The target is orotate phosphoribosyltransferase from Caldicellulosiruptor bescii.

Target sequence: MNKDAYIQMFKDTNALLEGHFLLSSGKHSAKYLQCAKVLQYPNLAEMICSDLAQHFKDQQIDVVIGPALGAVTLSYELARQLNCRSIFAEREDGIMKLRRGFKIEEGEKVLVVEDVITTGGSVREIIEIVKEYRGEVVAVAGIVDRSGGKVDLGYPLKTLLTLEIETFEPEECPLCREGIPIVKPGSRKK

Starting minibinder sequence: NMSGGERRAYAQIIYDFLNPIAQEVVDEIDQRAKEGELDKEPGMRALYIKRAILSPMLQFLREQMQ

Predicted structure:
Amino acid sequence: MNKDAYIQMFKDTNALLEGHFLLSSGKHSAKYLQCAKVLQYPNLAEMICSDLAQHFKDQQIDVVIGPALGAVTLSYELARQLNCRSIFAEREDGIMKLRRGFKIEEGEKVLVVEDVITTGGSVREIIEIVKEYRGEVVAVAGIVDRSGGKVDLGYPLKTLLTLEIETFEPEECPLCREGIPIVKPGSRKK
Amino acid sequence: NMSGGERRAYAQIIYDFLNPIAQEVVDEIDQRAKEGELDKEPGMRALYIKRAILSPMLQFLREQMQ
Repeated sequence: MNKDAYIQMFKDTNALLEGHFLLSSGKHSAKYLQCAKVLQYPNLAEMICSDLAQHFKDQQIDVVIGPALGAVTLSYELARQLNCRSIFAEREDGIMKLRRGFKIEEGEKVLVVEDVITTGGSVREIIEIVKEYRGEVVAVAGIVDRSGGKVDLGYPLKTLLTLEIETFEPEECPLCREGIPIVKPGSRKK
Repeated sequence: NMSGGERRAYAQIIYDFLNPIAQEVVDEIDQRAKEGELDKEPGMRALYIKRAILSPMLQFLREQMQ
């Protein structure tokens, strides 16, 4: 599936919105991205993971891991298509960990996934977990790269879509100057 | 000097107070990252500092409650 088809899929599911948005930072944006909105549809998650899995068909992957909660369903579907197990990391006391009895055996080939890659912070934490278990990180996969290709994780990064979404300080927002009403996206309460 | 039972009870009280605050910090970091905010931004750095303070405190309190 090409880039334009993915953009349309994101728009059709409201995973990519256009408008005037108030972000958690207090900055303004003309676009808002929420991959959970597309991943809620299993048939679309299957199509997304089919394209991601093509990058790894010639490789041995034993485990797919992503951070809870945003990457849980993504990890599951990608592992299903690669015929391997799916796990996820969670925070306890603010620290990313494997819980629920999950483990990685020494020498296992691990694919790390995330729905949106901006800074790679959570991915780096998971890479350290894999190393602590003496597993081998093969690559990182994601749906959307928001870094503009600038993140360096120390491993190959495969994504389906690169988006550069500009943000503005309220004082310099062109959408404010145009008089477009600002909204807070979704029903996030804090 | 508190008894072991008293120490565990006070640690639980403090943990129950701090844990929701730490959870809000973690959730906010995740939300802002997904919205495109870079780690170097002052707001994001402040959240990382809060996490760096709260996490060791919560780990210590958990150890006291064993």

All structures and effects on binding described here are computed, and none is measured.

Trial 1 is Glu35Arg, made on the starting design, which serves as the template until a variant outranks it. The binder's Glu35, in helix 1, packs against target Leu23 and Tyr32. It also hydrogen bonds to Ser24 and Tyr32, and its backbone hydrogen bonds to Arg146. With Glu35Arg installed, the design is predicted to be an inferior binder. It takes a different pose, in which Arg35 has no lasting contact with the target. A carboxylate accepts hydrogen bonds, whereas arginine is a longer, positively charged donor, so it probably cannot serve the same partners. The template stays.

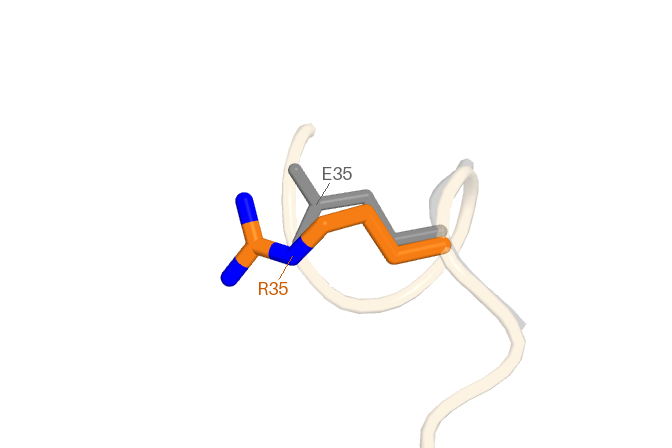
Glu35Arg with the old binder laid onto the new pose, the old side chain gray and the new one orange; target residues, blue in the close-ups, are too distant to be drawn here. Here and below, any dashes link polar atoms that lie close in one sampled model; the text follows the consensus of the predictions, so the two can differ.

Trial 2 is Tyr15His + Arg32Leu, both in helix 1. The binder's Tyr15 hydrogen bonds to target Asp93 and packs against it, while Arg32 rests on target Ser24. The variant likely binds far more loosely than the template and is dropped. No reliable binding mode emerges. Histidine may be too short to reach Asp93, and leucine offers nothing polar to a serine-bearing loop, but this pair cannot show which change matters.

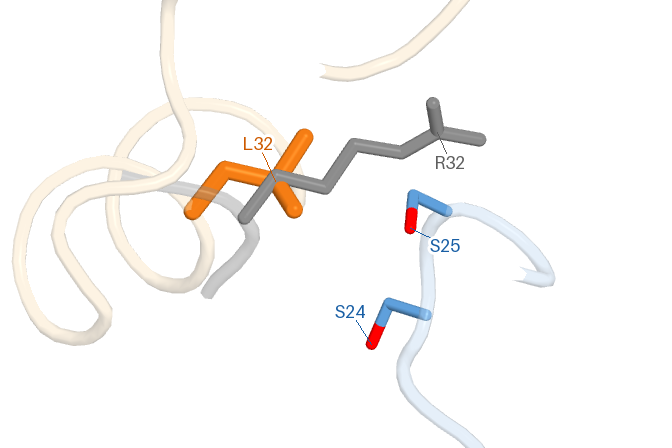
Arg32Leu near target Ser24 and Ser25, with the variant laid onto the earlier design's pose.

Trial 3 is Tyr15Phe + Glu41Asn. Tyr15 again starts against target Asp93, and Glu41, in the binder's loop between the helices, forms a salt bridge with target Lys27. If the binder takes on both swaps, its engagement with the target will likely be severely impaired. The complex cannot be modelled with confidence, and the template stands. Phenylalanine keeps the ring but lacks the hydroxyl, while asparagine gives up the negative charge. Either loss could account for the result.

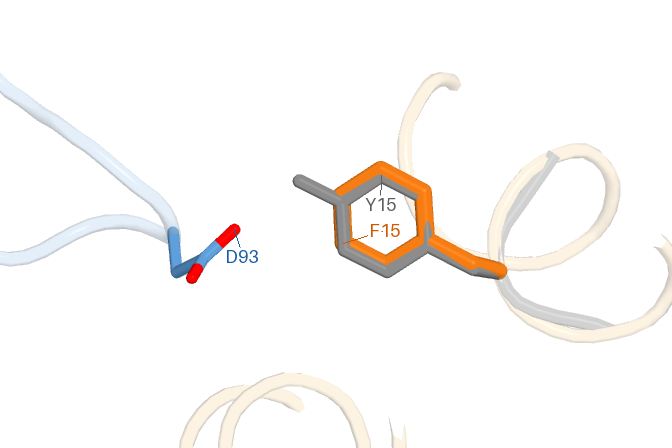
Tyr15Phe beside target Asp93, with the variant superposed on the earlier design's pose.

Trial 4 is Glu35Val, at the binder position that meets target Leu23, Ser24, Tyr32 and Arg146. Should this swap be adopted, the target is expected to be held much more weakly, so it is set aside. The variant finds no dependable placement. Valine is short, branched and unable to hydrogen bond through its side chain. Taken with the arginine result, this suggests that the site needs glutamate's reach and accepting oxygens, which neither a hydrophobic group nor a positive one supplies.

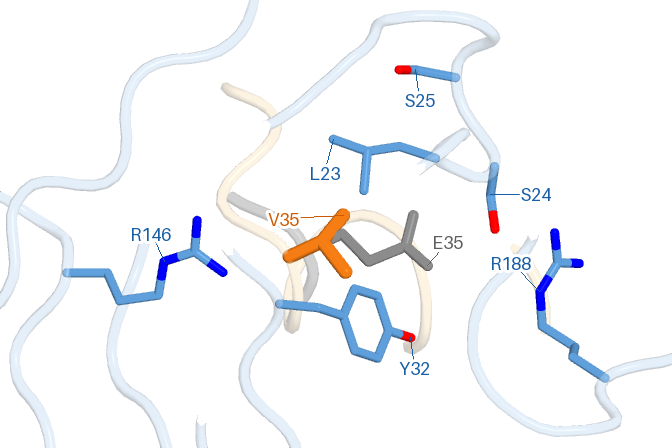
Glu35Val among target Leu23, Ser24, Ser25, Tyr32, Arg146 and Arg188, with the variant laid onto the earlier design's pose.

Trial 5 is Arg32Lys, changing only the helix 1 residue that leans on target Ser24. For the binder carrying this swap, the computed association is strongly disfavored relative to the template, which is kept. Where the variant would sit is uncertain. Since lysine preserves the charge, the likely requirement is arginine's broad, flat guanidinium group, with its packing surface and hydrogen bond donors. The leucine of trial 2 lacks that group too.

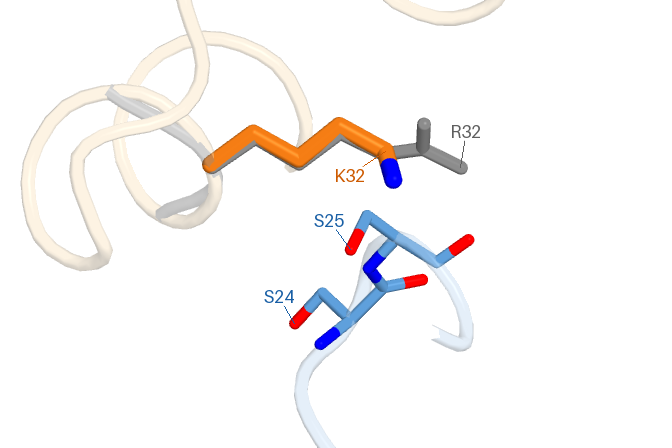
Arg32Lys next to target Ser24 and Ser25, with the variant overlaid on the earlier design's pose.

Trial 6 is Leu38Asn + Asp39Ser, in the binder's loop. Leu38 only grazes target Thr118 and Thr119, whereas Asp39 packs on Thr119 and hydrogen bonds to it. If these swaps are made, the design is predicted to bind much worse, and neither is retained. No trustworthy pose results. The shorter, uncharged serine may miss Thr119, or the pair may reshape the loop, but their effects cannot be separated.

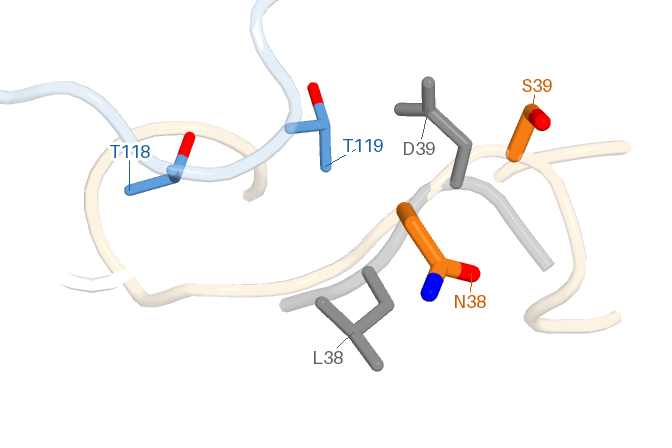
Leu38Asn + Asp39Ser with target Thr118 and Thr119.

Trial 7 is Arg51Asn, in helix 2. The binder's Arg51 forms a salt bridge with target Glu125 but also lies near the like charge of target Arg91. With Arg51Asn installed, the model gives a far inferior binder, leaving the template unchanged. The variant has no convincing position on the target. Any relief from repulsion is apparently outweighed by losing a long side chain that can reach the target and pair with an acid.

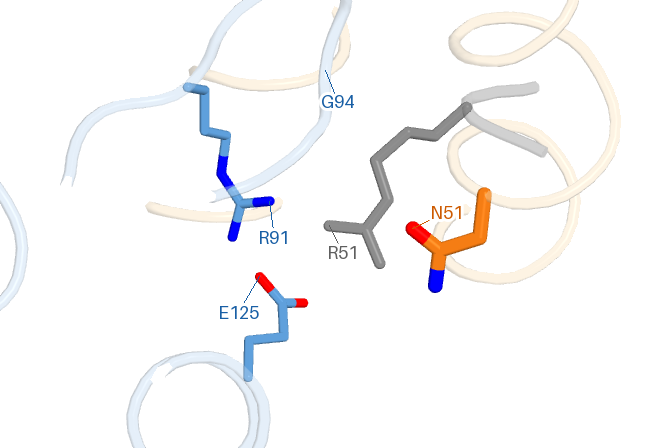
Arg51Asn near target Arg91, Gly94 and Glu125, with the variant laid onto the earlier design's pose.

Trial 8 is Asp27Glu, at a helix 1 position of the binder that makes no consistent contact with the target. The predicted binding is on par with the template, and the swap is not carried forward. Glu27 does not engage the target either. Lengthening the side chain while keeping its charge probably matters little where there is no partner to meet.

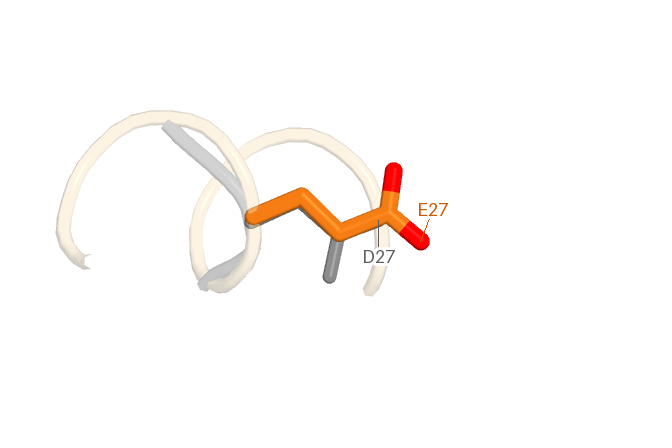
Asp27Glu, with no target residue near enough to be drawn.

Trial 9 is Leu58Asn. The binder's Leu58, in helix 2, packs against target Asp93. If the binder takes on Leu58Asn, its engagement will likely be greatly impaired, so leucine stays. The model cannot place the variant reliably. Although Asp93 is charged, its neighbor need not be polar: leucine probably provides a close-fitting surface for the target's loop, and it also favors a helix more than asparagine does.

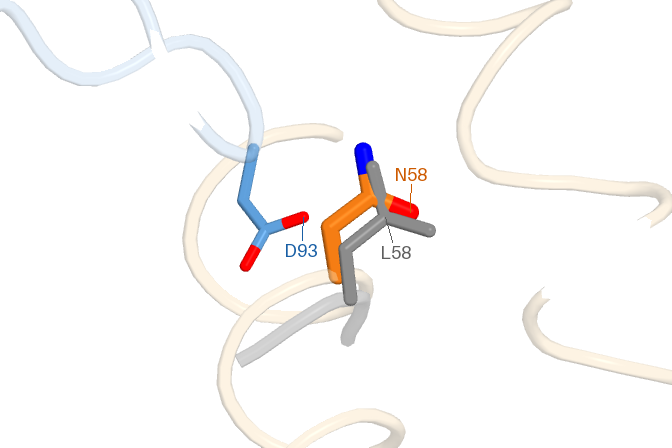
Leu58Asn beside target Asp93, with the variant superposed on the earlier design's pose.

Trial 10 is Ala22Leu, in helix 1, where the binder's small alanine has no regular contact with the target. Should Ala22Leu be adopted, the target is predicted to be held more tightly, and this variant becomes the template. Leu22 now packs against target Asp93, while the binder's Gln59 loses its contact with target Ile95. The larger side chain seems to fill unused space beside the Asp93 loop, gaining more than is lost. As at position 58, leucine appears to suit this part of the target.

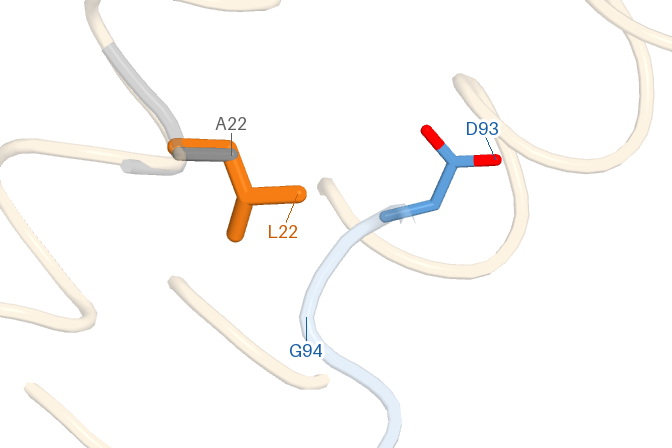
Ala22Leu with target Asp93 and Gly94.

Trial 11 is Glu28Lys, made on the Leu22 template. The binder's Glu28, in helix 1, just brushes target Ser24. For the binder carrying Glu28Lys, the modelled association is disfavored relative to the template, and the swap is discarded. Lys28 makes no persistent contact. Elsewhere, Leu22 gains packing on target Gly94 and Arg32 on target Ser25, but the binder's Glu35 loses its hydrogen bond to target Tyr32. The charge reversal may disturb the arrangement around Glu35 by more than the added packing can repay.

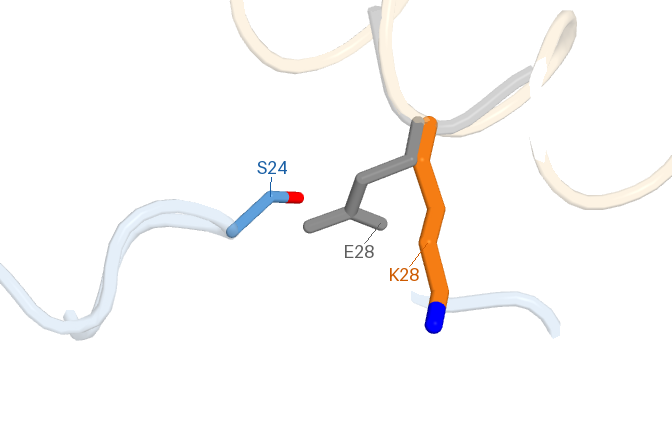
Glu28Lys near target Ser24.

Trial 12 is Gly36Asp + Leu38Thr, in the binder's loop. Gly36 makes glancing contact with target Thr118 and Arg146, and Leu38 with Thr119. If both swaps are made, the design is expected to bind far worse, so the template remains. The pose shifts, Asp36 holds no regular contact, and Thr38 still only skims Thr119. Glycine permits backbone turns that other residues find costly, so replacing it may distort the loop, although the threonine could equally be responsible.

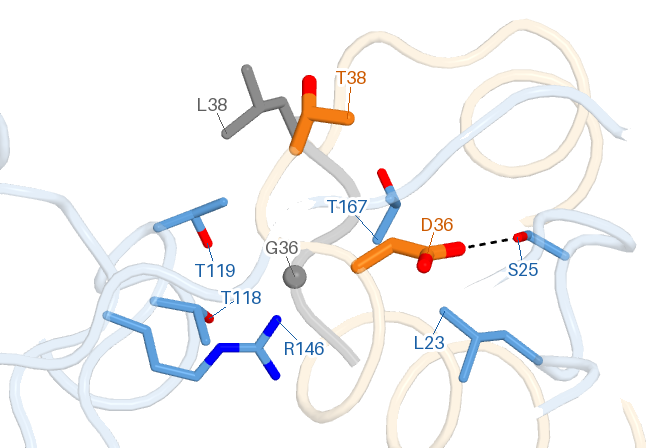
Gly36Asp + Leu38Thr with target Leu23, Ser25, Thr118, Thr119, Arg146 and Thr167.

Trial 13 is Asp30Asn, in helix 1. In the current template, the binder's Asp30 forms a salt bridge with target Arg91. With Asp30Asn installed, the design is predicted to be a much poorer binder and is passed over. No credible binding mode is found. Asparagine has nearly the same size and shape as aspartate, which points to the negative charge as the useful feature near Arg91.

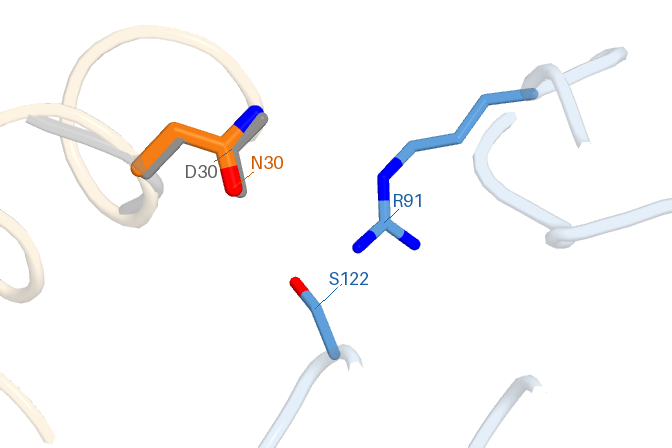
Asp30Asn near target Arg91 and Ser122, with the variant overlaid on the earlier design's pose.

Trial 14 is Glu28Asp, returning to the binder residue that lightly touches target Ser24. This variant likely binds about as well as the template, which keeps Glu28. Asp28 makes the same faint contact, and the binder's Glu37 gains packing against target Ser25. With a shorter acid tolerated and lysine disfavored, charge appears to matter more than length here.

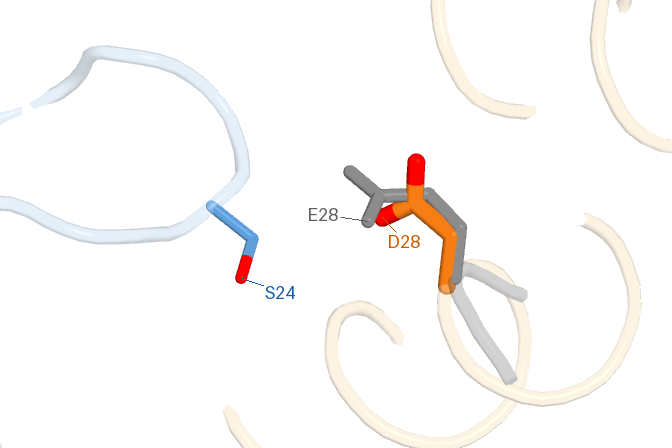
Glu28Asp near target Ser24.

Trial 15 is Leu38Ala + Arg45Gln. The binder's Leu38 sits at the fringe of target Thr119, and Arg45, in helix 2, has no sustained contact with the target. If the binder takes on this pair, its engagement will likely be enhanced, and both swaps enter the template. Ala38 remains in marginal contact with Thr119 and Gln45 stays clear of the target, so the contacts do not explain the gain, and neither swap can be credited alone. The result does indicate that leucine is dispensable at position 38.

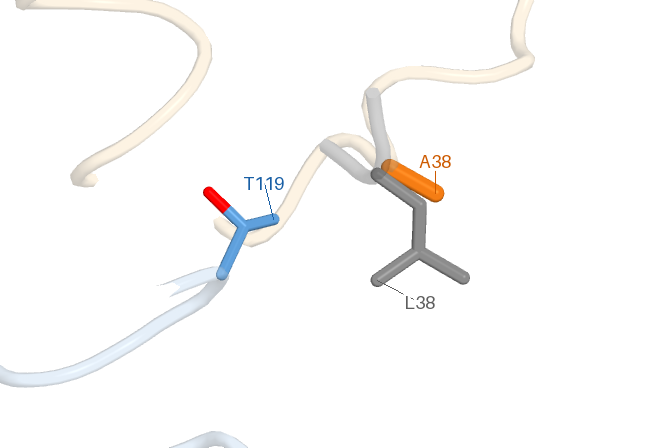
Leu38Ala beside target Thr119.

Trial 16 is Val26Asp, in helix 1, where the binder's valine packs against target Arg91. Should Val26Asp be adopted, the target is expected to be held more tightly, and the swap joins the template. Asp26 also packs against Arg91. No salt bridge appears, but a negative charge near the arginine plausibly adds attraction and may ease its repulsion with the binder's Arg51. That reading agrees with the cost of neutralizing Asp30.

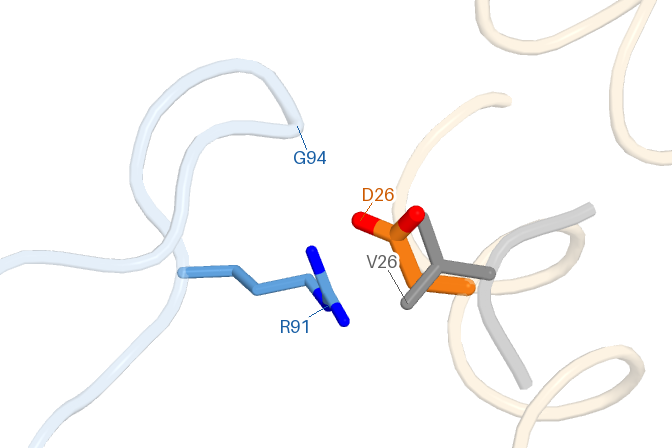
Val26Asp with target Arg91 and Gly94.

The best design overall carries Ala22Leu + Val26Asp + Leu38Ala + Arg45Gln. It is predicted to bind far better than the starting design, and its interface is modelled with confidence.

Final sequence: NMSGGERRAYAQIIYDFLNPILQEVDDEIDQRAKEGEADKEPGMQALYIKRAILSPMLQFLREQMQ

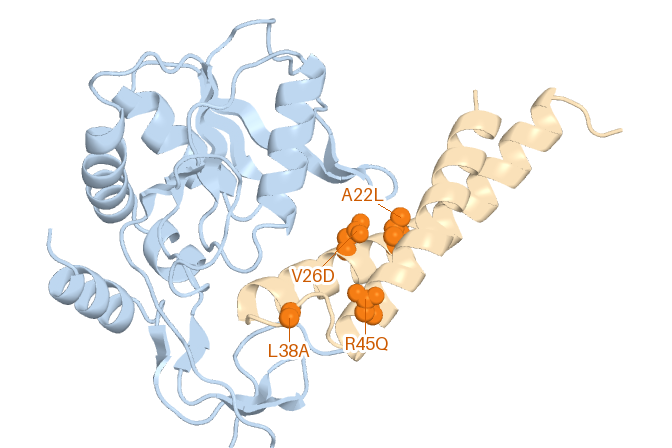
The whole final complex, with the target pale blue, the binder pale orange and the side chains that differ from the start as orange spheres.

The predictions favor a binder that surrounds the target's Asp93 loop with both packing and polar contacts. Leucines at binder positions 22 and 58 supply the packing, with Leu22 also meeting target Gly94. The binder's Tyr15 and Ser55 hydrogen bond to Asp93, Arg62 forms salt bridges with Glu92 and Asp93, and Gln59 rests on Asp93 and, once more, on Ile95. Near target Arg91, acids are favored at binder positions 26 and 30, although the Asp30 salt bridge is not evident in the final model. Arginine is preferred to asparagine at position 51, where it ends up packing on Gly94.

Around target Leu23, Ser24 and Tyr32, the predictions favor glutamate at binder position 35, arginine at 32 and an acid of either length at 28. In the final model, the binder's Lys34 also pairs with target Glu114 and Asp115, and Glu41 with Lys27, though neither is tested alone. The changes to avoid are arginine or valine at 35, lysine at 28 or 32, and asparagine at 30, 51 or 58. Swaps at Tyr15, Gly36, Asp39 and Glu41 call for caution, since each fares poorly but is tried only alongside another. The computed gains come from added packing beside Asp93, added negative charge beside Arg91, and the unexplained pairing of Ala38 with Gln45.